The target is a Panacea domain-containing protein from Helicobacter pylori.

Target sequence: MKALDAAKILINLSLDNQKPITNLKLQKMLYIAQAESDSKLIKEDFQAWDYGPVIPDVYRNFCINGSTPITKREEIPNNKYRII

Starting nanobody, numbered sequentially along the chain like the target: QVQLVESGGGLVQAGGSLRLACIASGRLKSNSLIAWFRQAPGKEREFVAAIKWGGGTTYYGESVKGRFTISRDNAKNTVYLQMNRLKPEDTAVYFCAAFRLTDGDDGDPDLLVFWGQGTQVTVSS

Structure prediction before any mutation:
Amino acid sequence: MKALDAAKILINLSLDNQKPITNLKLQKMLYIAQAESDSKLIKEDFQAWDYGPVIPDVYRNFCINGSTPITKREEIPNNKYRII
Amino acid sequence: QVQLVESGGGLVQAGGSLRLACIASGRLKSNSLIAWFRQAPGKEREFVAAIKWGGGTTYYGESVKGRFTISRDNAKNTVYLQMNRLKPEDTAVYFCAAFRLTDGDDGDPDLLVFWGQGTQVTVSS
């Protein structure tokens, strides 16, 4: 799956858990999810940054939040491909 | 802790259908993501499909889009994978996994991952 779609899922899960996450925490969770899937869940590669592994496109998408938790619920386009 | 048991695997002819079940023996929370992966002999594990337990949002891998459908039954604590128009390339061990956010230390959530044992699907030509 695309890294951004995985990121949006994790953001929405964190909001459902009433504990919003920062962009940096999001990157750590993506890394755990990728590692636990034997590197098969997420299409994009991680880059090594000073604060840990990061997917740049995901980081840039949420960087407007700075270091504050992400509070906006995301729309996830993969619902368009659901076959009934 | 959550335990996952897959069932419904077997042998089917190409073009046929199978329905897999992933039965959880623990409470799935609305913030859980239940996913199917598969692994053919000598190949790496591949993402198949996922469903969010709360709200039922679904996701599909490119190779199964339009042929497979993931769904859930809250009353049975079960996630299903309906596999239609099966191809020999779909032959693999299919694994269920659960991804869950916890409260973590000091309200800093962590990600937990649980795996089932797998069920064999064989598609003959």
């Amino acid at each position: 799956m695309k890294a951004l779609d995985a990121a949006k899922i994790l953001i929405n899960l964190s909001l459902d858990n009433q504990k919003p996450i920062t962009n940096l925490k999001l990157q750590k969770m993506l890394y755990i999810a990728q590692a636990e899937s034997d590197s098969k869940l997420i299409k994009e590669d991680f880059q090594a940054w000073d604060y840990g592994p990061v997917i740049p496109d995901v980081y840039r998408n949420f960087c407007i939040n700075g270091s504050t938790p992400i509070t906006k619920r995301e729309e996830i386009p993969n619902n368009k491909y659901r076959i009934i | 802790q959550v335990q996952l048991v897959e069932s419904g695997g077997g042998l089917v002819q190409a073009g046929g259908s199978l329905r897999l079940a992933c039965i959880a023996s623990g409470r799935l929370k609305s913030n859980s993501l239940i996913a199917w992966f598969r692994q053919a002999p000598g190949k790496e594990r591949e993402f198949v499909a996922a469903i969010k337990w709360g709200g039922g949002t679904t996701y599909y891998g490119e190779s199964v889009k339009g042929r497979f459908t993931i769904s859930r039954d809250n009353a049975k604590n079960t996630v299903y994978l309906q596999m239609n128009r099966l191809k020999p390339e779909d032959t693999a061990v299919y694994f269920c996994a659960a991804f869950r956010l916890t409260d973590g230390d000091d309200g800093d959530p962590d990600l937990l991952v649980f795996w089932g044992q797998g069920t064999q699907v064989t598609v003959s030509s």

All structures here are modeled, and the effects on binding are estimates that no experiment has tested.

## Variant 1: L101K/L111G

With L101K/L111G in CDR3, computed binding goes down. In the starting design, L101 rests against target L13, S14 and M29, and L111 against target L10. The variant cannot be placed reliably, so its contacts are unknown. Putting a charge on a largely nonpolar surface and removing a side chain could each be costly. The starting sequence remains the working design.

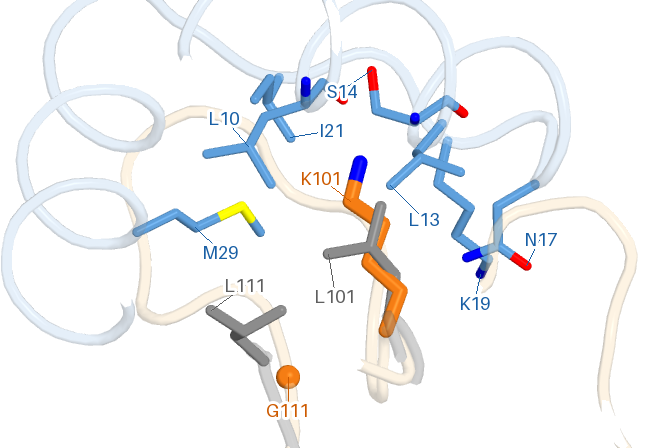
L101K/L111G laid onto the earlier pose near target L10, L13 and M29, with old side chains in gray, new ones in orange and target residues in blue. These views use one predicted model apiece and draw its polar contacts as dashes; the text goes by what most predictions agree on, which may be fewer bonds.

## Variant 2: S32V/L33V

The CDR1 changes S32V/L33V leave computed binding about level. S32 has no persistent contact, and its replacement only grazes target L13. V33 meets that leucine just as L33 does, while framework K65 loses touch with target Y81. A smaller hydrophobic residue appears adequate at position 33, but neither change is kept.

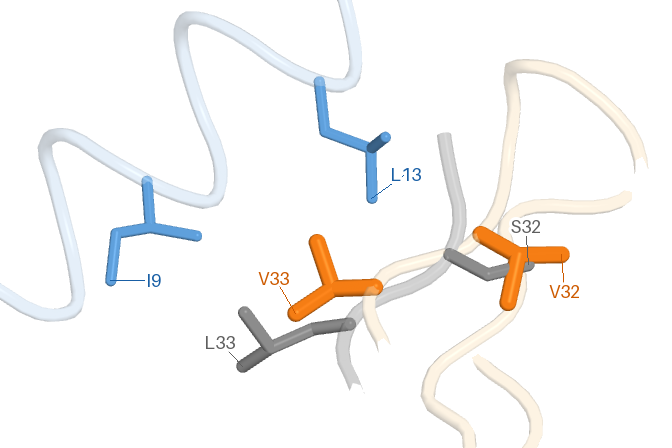
S32V/L33V beside target I9 and L13.

## Variant 3: G107W/D108Q

Computed binding hardly moves with G107W/D108Q in CDR3. G107 brushes target K19, whereas the much larger tryptophan finds no stable partner. Q108 gives up the aspartate's salt bridge to target K25, but lies against K25 and T22 and hydrogen-bonds to T22, including its backbone. One polar interaction may simply compensate for another. The working design is unchanged.

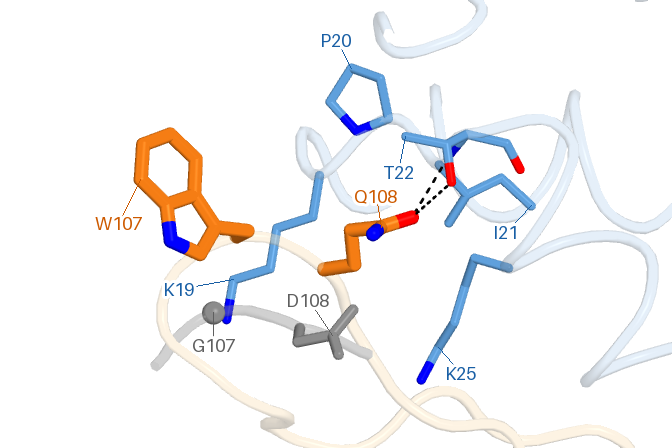
G107W/D108Q near target K19, T22 and K25.

## Variant 4: L101G

On its own, L101G lowers computed binding. Glycine removes the CDR3 side chain that covers target L13, S14 and M29, and the model no longer settles on a dependable arrangement. The leucine probably anchors the loop by burying nonpolar surface, although added backbone flexibility may also contribute to the loss. L101 stays.

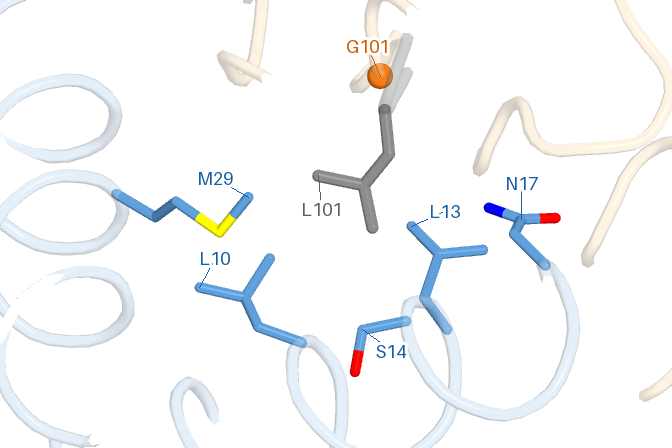
L101G among target L13, S14 and M29.

## Variant 5: L111I

L111I sends computed binding sharply up. Where the CDR3 leucine touches target L10, the isoleucine sits against M29, I32 and A33, a hydrophobic patch on a target helix. Binder F99 gains contact with target L41, and V113 with target A33. Against this, P109 leaves target M29, and framework R45 comes near the like charge of target K40. Since the two isomers are equally large, the gain plausibly reflects better seating of the loop. This variant becomes the working design.

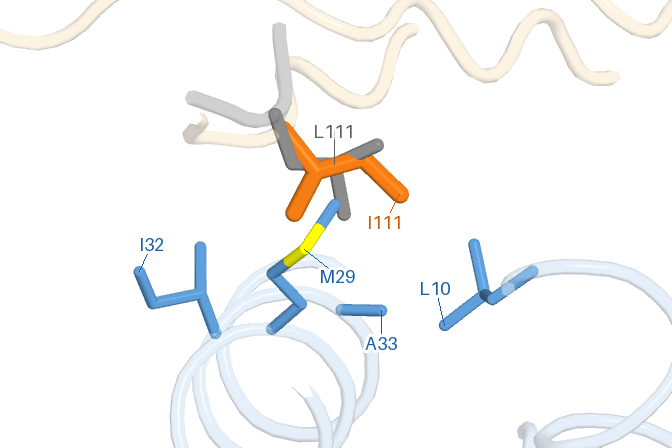
L111I with target L10, M29, I32 and A33.

## Variant 6: G54K/P109V

Computed binding falls with G54K/P109V. CDR2 position 54 makes no lasting contact as either glycine or lysine. In CDR3, valine retains the proline's contact with target I21 and adds contact with K19 and a backbone hydrogen bond to K25. Binder K52, however, now approaches the positive target R73. That repulsion, or the loss of proline's rigidity, might outweigh the additions. Both changes are dropped.

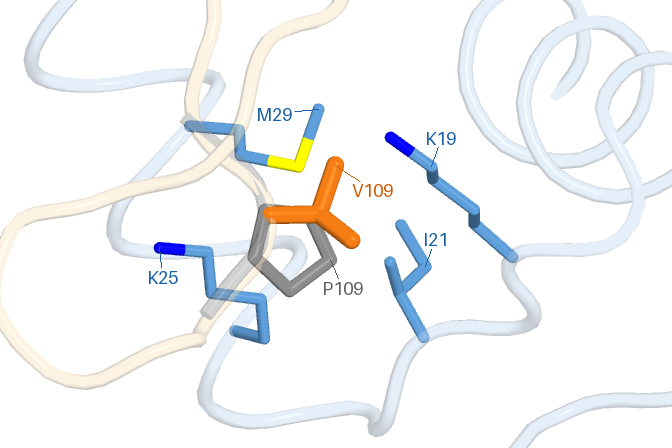
P109V near target K19, I21 and K25.

## Variant 7: N31L/L33M/Y59M

Combining N31L/L33M/Y59M brings computed binding far down. In the working design, CDR1 residue N31 meets target N17, L33 lightly touches target I9 and L13, and Y59 in CDR2 lies across target I9, I76 and N79. No trustworthy pose emerges for the variant. Losing a polar partner for N17 or a broad aromatic ring could matter, but the effects cannot be separated, and nothing is retained.

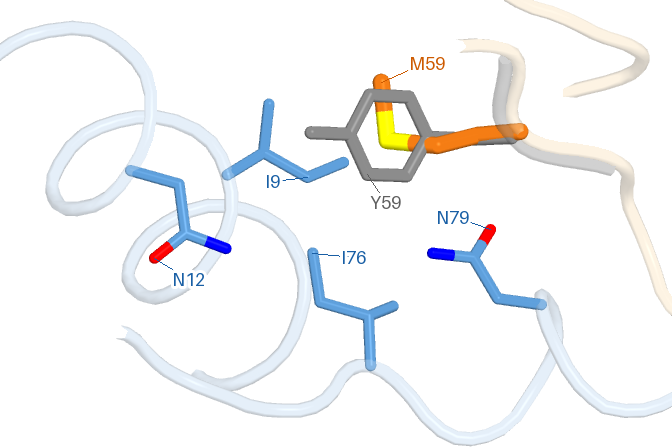
Y59M laid onto the earlier pose near target I9, I76 and N79.

## Variant 8: N31R/L33F/D110K

N31R/L33F/D110K causes a steep drop in computed binding. Locally, CDR1 looks well served: R31 hydrogen-bonds to target N17, and F33 presses against target I9, L13 and L41. In CDR3, however, D110 loses its salt bridge to target K28, and K110 finds no partner. The pose shifts, separating binder F37 from target M1 and binder K65 from target Y81. Charge reversal near the target's lysines is a plausible cause, though the bulkier CDR1 could also displace the binder. The variant is discarded.

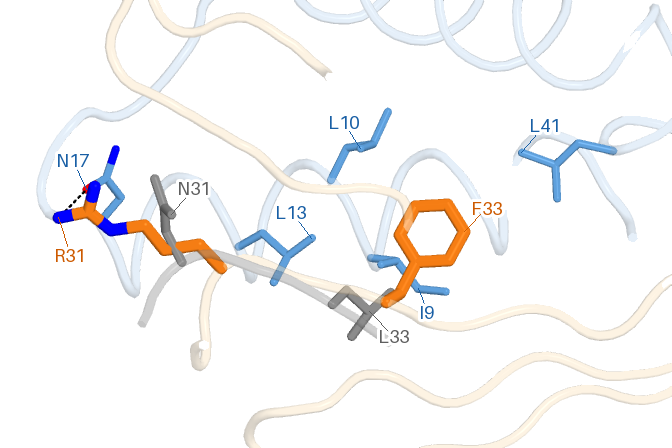
N31R/L33F beside target I9, L13, N17 and L41.

## Variant 9: L28I/N31D

For L28I/N31D in CDR1, computed binding goes down. Neither leucine nor isoleucine at position 28 engages the target consistently. D31 hydrogen-bonds to target N17, which N31 merely rests against. These contacts do not explain the decline, and the working design stands.

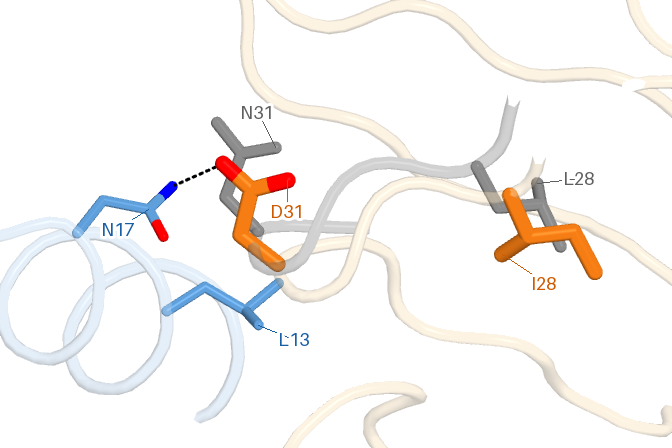
L28I/N31D near target L13 and N17.

## Variant 10: N31F/F99L

Computed binding goes down markedly with N31F/F99L. F31 fails to maintain the asparagine's contact with target N17. In CDR3, F99 leans on target L41, whereas L99 only skims target L10 and L13. Binder Y59 also loses target I9, although K65 gains a hydrogen bond to the backbone of target N78. Both changed positions lose their partners, so either may be responsible, and neither change is adopted.

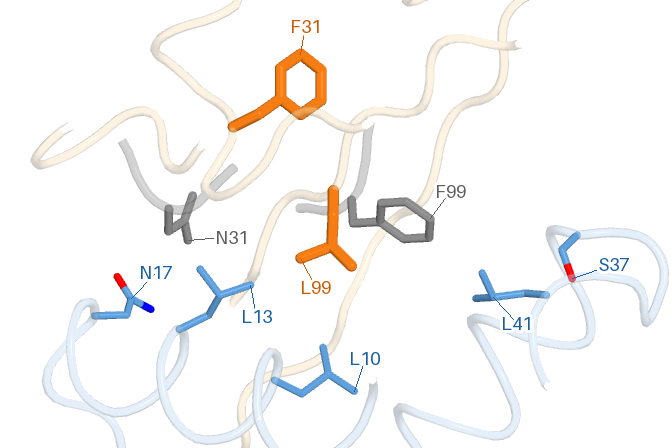
N31F/F99L with target L10, L13, N17 and L41.

## Variant 11: P109L/D110E

P109L/D110E makes little difference to computed binding. In CDR3, L109 exchanges the proline's contact with target I21 for S14, K19 and M29, and its backbone hydrogen-bonds to target K25. Binder G107 gains a backbone hydrogen bond to target K19. E110 keeps the negative charge but loses the bridge to target K28 and only brushes M29, while binder F37 leaves target M1. Gains and losses seem to cancel, and the pair is set aside.

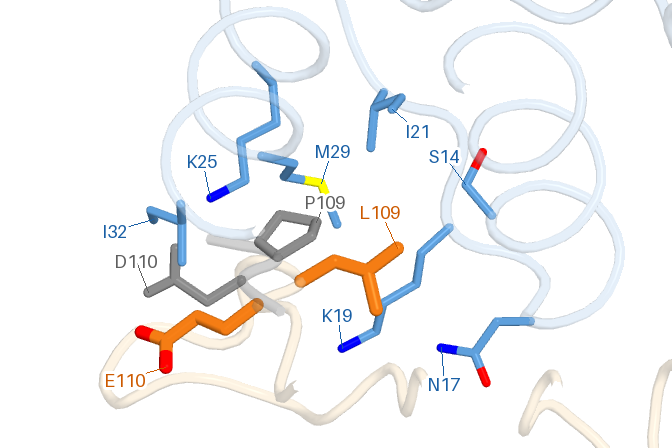
P109L/D110E among target S14, K19, I21, K25 and M29.

## Variant 12: K52Y

The single CDR2 change K52Y takes computed binding down. Tyrosine preserves the lysine's contacts with target L13 and D16, but trades the salt bridge to D16 for a hydrogen bond to target N17. Binder D110 gains contact with target K25, while I111 loses target A33. The missing charge may matter, or the rigid ring may disturb the seating of CDR3. The working design keeps K52.

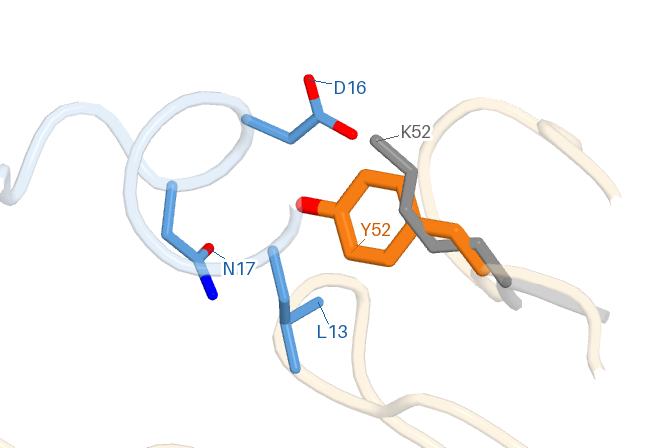
K52Y beside target L13, D16 and N17.

## Variant 13: Y59Q/D103E

Computed binding declines with Y59Q/D103E. In CDR3, glutamate preserves the aspartate's salt bridge to target K19. In CDR2, glutamine replaces the ring's close fit on target I9, I76 and N79 with glancing contacts to I9, N12 and I76. The pose moves: binder N31 and R45 gain backbone hydrogen bonds, but K52 loses target L13 and its bridge to D16, and F99 loses target L41. Removing the ring is the likelier cause, though it is not isolated. Neither change is carried forward.

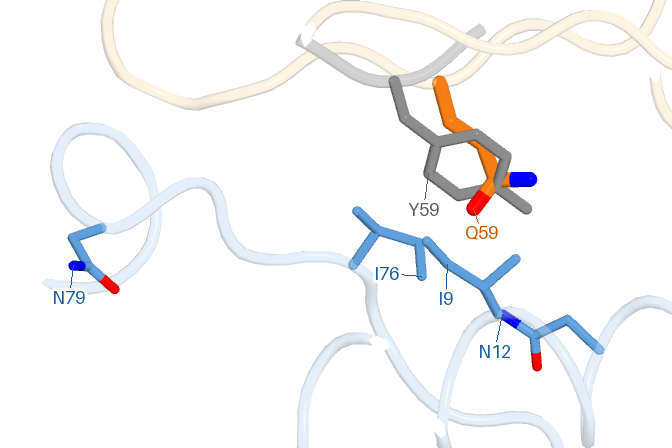
Y59Q near target I9, N12, I76 and N79.

## Variant 14: P109L/V113Y

With P109L/V113Y in CDR3, computed binding falls a long way. P109 normally touches target I21, and V113 fits against target A33 and E36, but the variant's placement is too uncertain to read. Because P109L is tolerated alongside D110E, suspicion falls on the tyrosine, which may be too large to lie against the helix. The working design is unaltered.

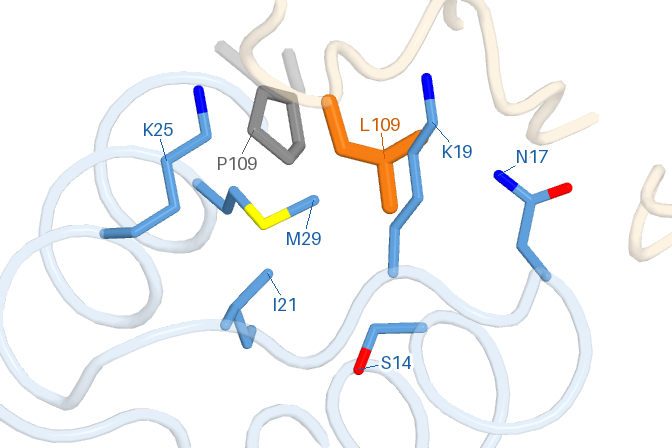
P109L near target K19, I21 and M29.

## Variant 15: N31D/K52S

N31D/K52S raises computed binding. D31 in CDR1 hydrogen-bonds through its backbone to target N17, where N31 simply makes contact. S52 in CDR2 gives up the lysine's contacts with target L13 and D16, including the salt bridge. Binder S30 gains a hydrogen bond to target N17, and Y59 one to target N12, while K65 leaves target Y81.

The bridge to D16 is therefore dispensable here. A small residue at 52 may let neighboring groups settle where tyrosine does not, but N31D also appears in a weaker-ranked variant, and credit belongs only to the pair. Both enter the working design.

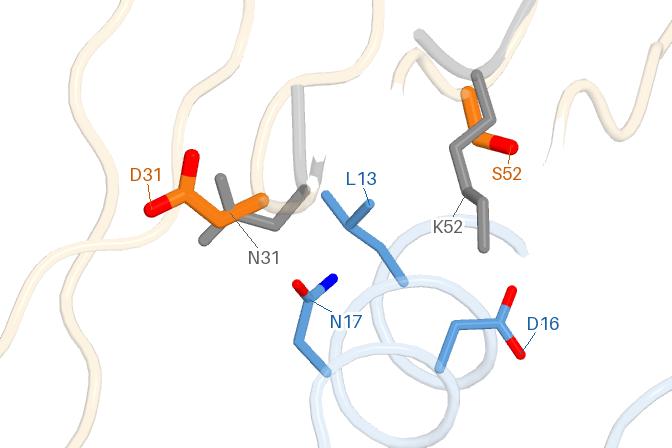
N31D/K52S with target L13, D16 and N17.

## Variant 16: V113K

V113K alone drives computed binding steeply down. The CDR3 valine fits against target A33 and E36. Lysine keeps A33 and hydrogen-bonds to the backbone of target I32, A33 and A35, but forms no salt bridge with E36. Framework F37 and R45 lose target M1 and K40, respectively, despite new contacts from binder T58 and W115. As with tyrosine, a larger side chain probably fits poorly, and the bonds may not repay the cost of stripping water from a charge. V113 stays.

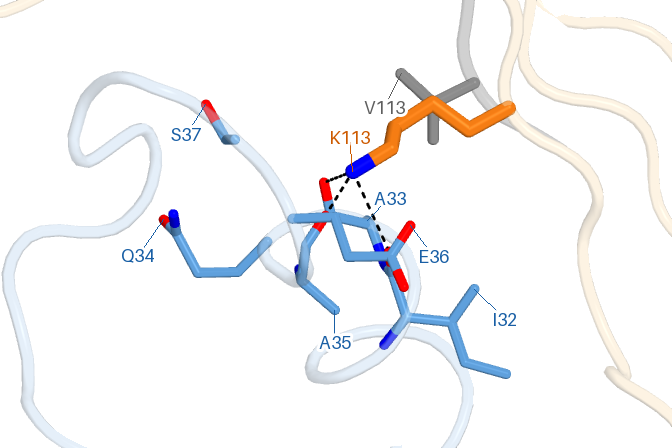
V113K against target I32, A33, A35 and E36.

## Variant 17: L101D

Computed binding goes far down with L101D. In the working design, this CDR3 leucine contacts target L13, S14 and N17. With aspartate, as with glycine or lysine, the model gives no credible pose. All these results fit a site that needs nonpolar bulk, so the leucine is retained.

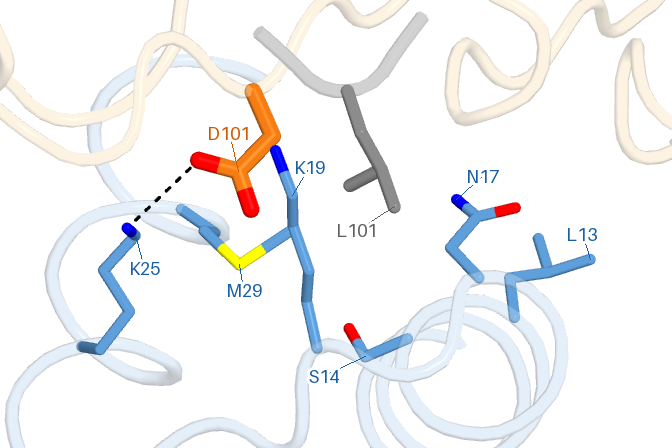
L101D near target L13, S14 and N17.

## Variant 18: L28I/G54K/I111L

With L28I/G54K/I111L, computed binding goes up. CDR1 position 28 still has no regular partner. Unlike glycine, K54 in CDR2 reaches the target, hydrogen-bonding to Q18 and the backbone of D16. The restored L111 in CDR3 keeps the isoleucine's place on target M29, I32 and A33, so that patch accepts either isomer. Binder D31 gains a salt bridge to target K19. Framework E44 replaces R45 beside target K40, relieving a like-charge encounter, and R45 bonds through its backbone to target S39, while F37 leaves target M1.

K54 makes no such bonds in its earlier appearance, when position 52 is still lysine, which suggests that context matters. No change is isolated, and all three join the working design.

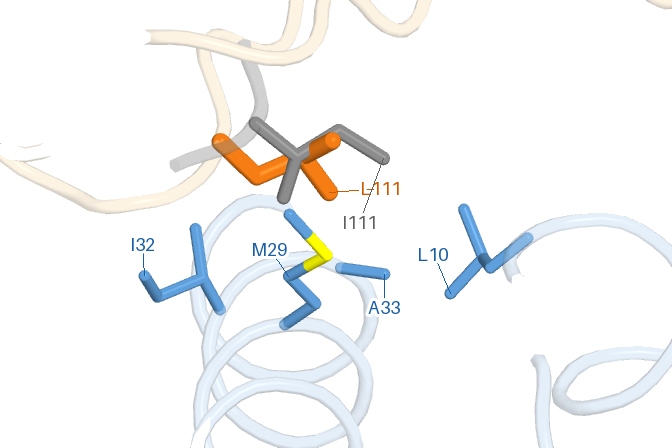
I111L with target L10, M29, I32 and A33.

## Variant 19: T57Y/Y59F

T57Y/Y59F in CDR2 lowers computed binding greatly. T57 lightly touches target D16, R73 and N79, and Y59 rests on target I9 and I76. The variant cannot be positioned with confidence. Phenylalanine keeps the ring, so crowding at 57 or loss of the hydroxyl at 59 could be responsible. Neither change is kept.

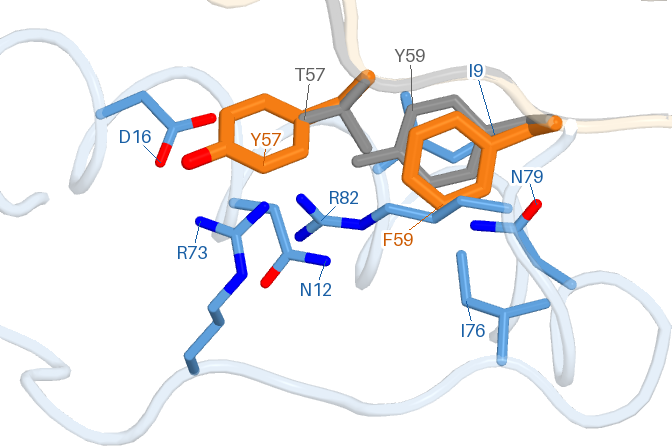
T57Y/Y59F laid onto the earlier pose near target I9, D16, R73, I76 and N79.

## What the target favors

The best design overall is variant 18, whose computed binding is far above that of the start. Its net changes are L28I/N31D/K52S/G54K.

Final sequence: QVQLVESGGGLVQAGGSLRLACIASGRIKSDSLIAWFRQAPGKEREFVAAISWKGGTTYYGESVKGRFTISRDNAKNTVYLQMNRLKPEDTAVYFCAAFRLTDGDDGDPDLLVFWGQGTQVTVSS

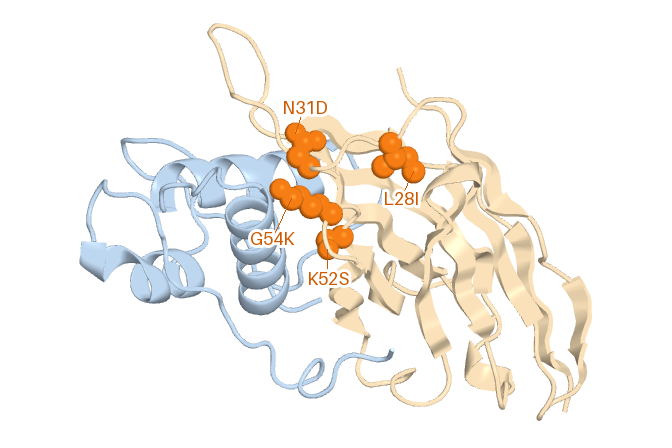
The final complex, with the target in pale blue, the binder in pale orange and side chains that differ from the start as orange spheres.

The predictions favor a hydrophobic CDR3 core: L101 on target L13, S14 and M29, leucine or isoleucine at 111 on target M29, I32 and A33, and compact V113 beside target E36. Aromatic residues surround it, with binder F99 on target A33, Y59 on target I9 and I76, and framework F37 and W115 on target L41. Their individual contributions are not isolated.

Around this core, the models favor polar partners: binder S30 and D31 for target N17, and acidic D31 and D110 for target K19 and K25. A small residue at 52 and a lysine at 54 that reaches target D16 and Q18 fare well in this combination.

The clearest things to avoid are glycine or charge at binder position 101 and lysine at 113. On the weaker evidence of combined changes, the predictions also disfavor tyrosine at 113, bulky residues at 31 or 57, a positive charge at 110, and replacement of Y59 or F99. Extra hydrogen bonds help little when they appear to come at the expense of the core's fit.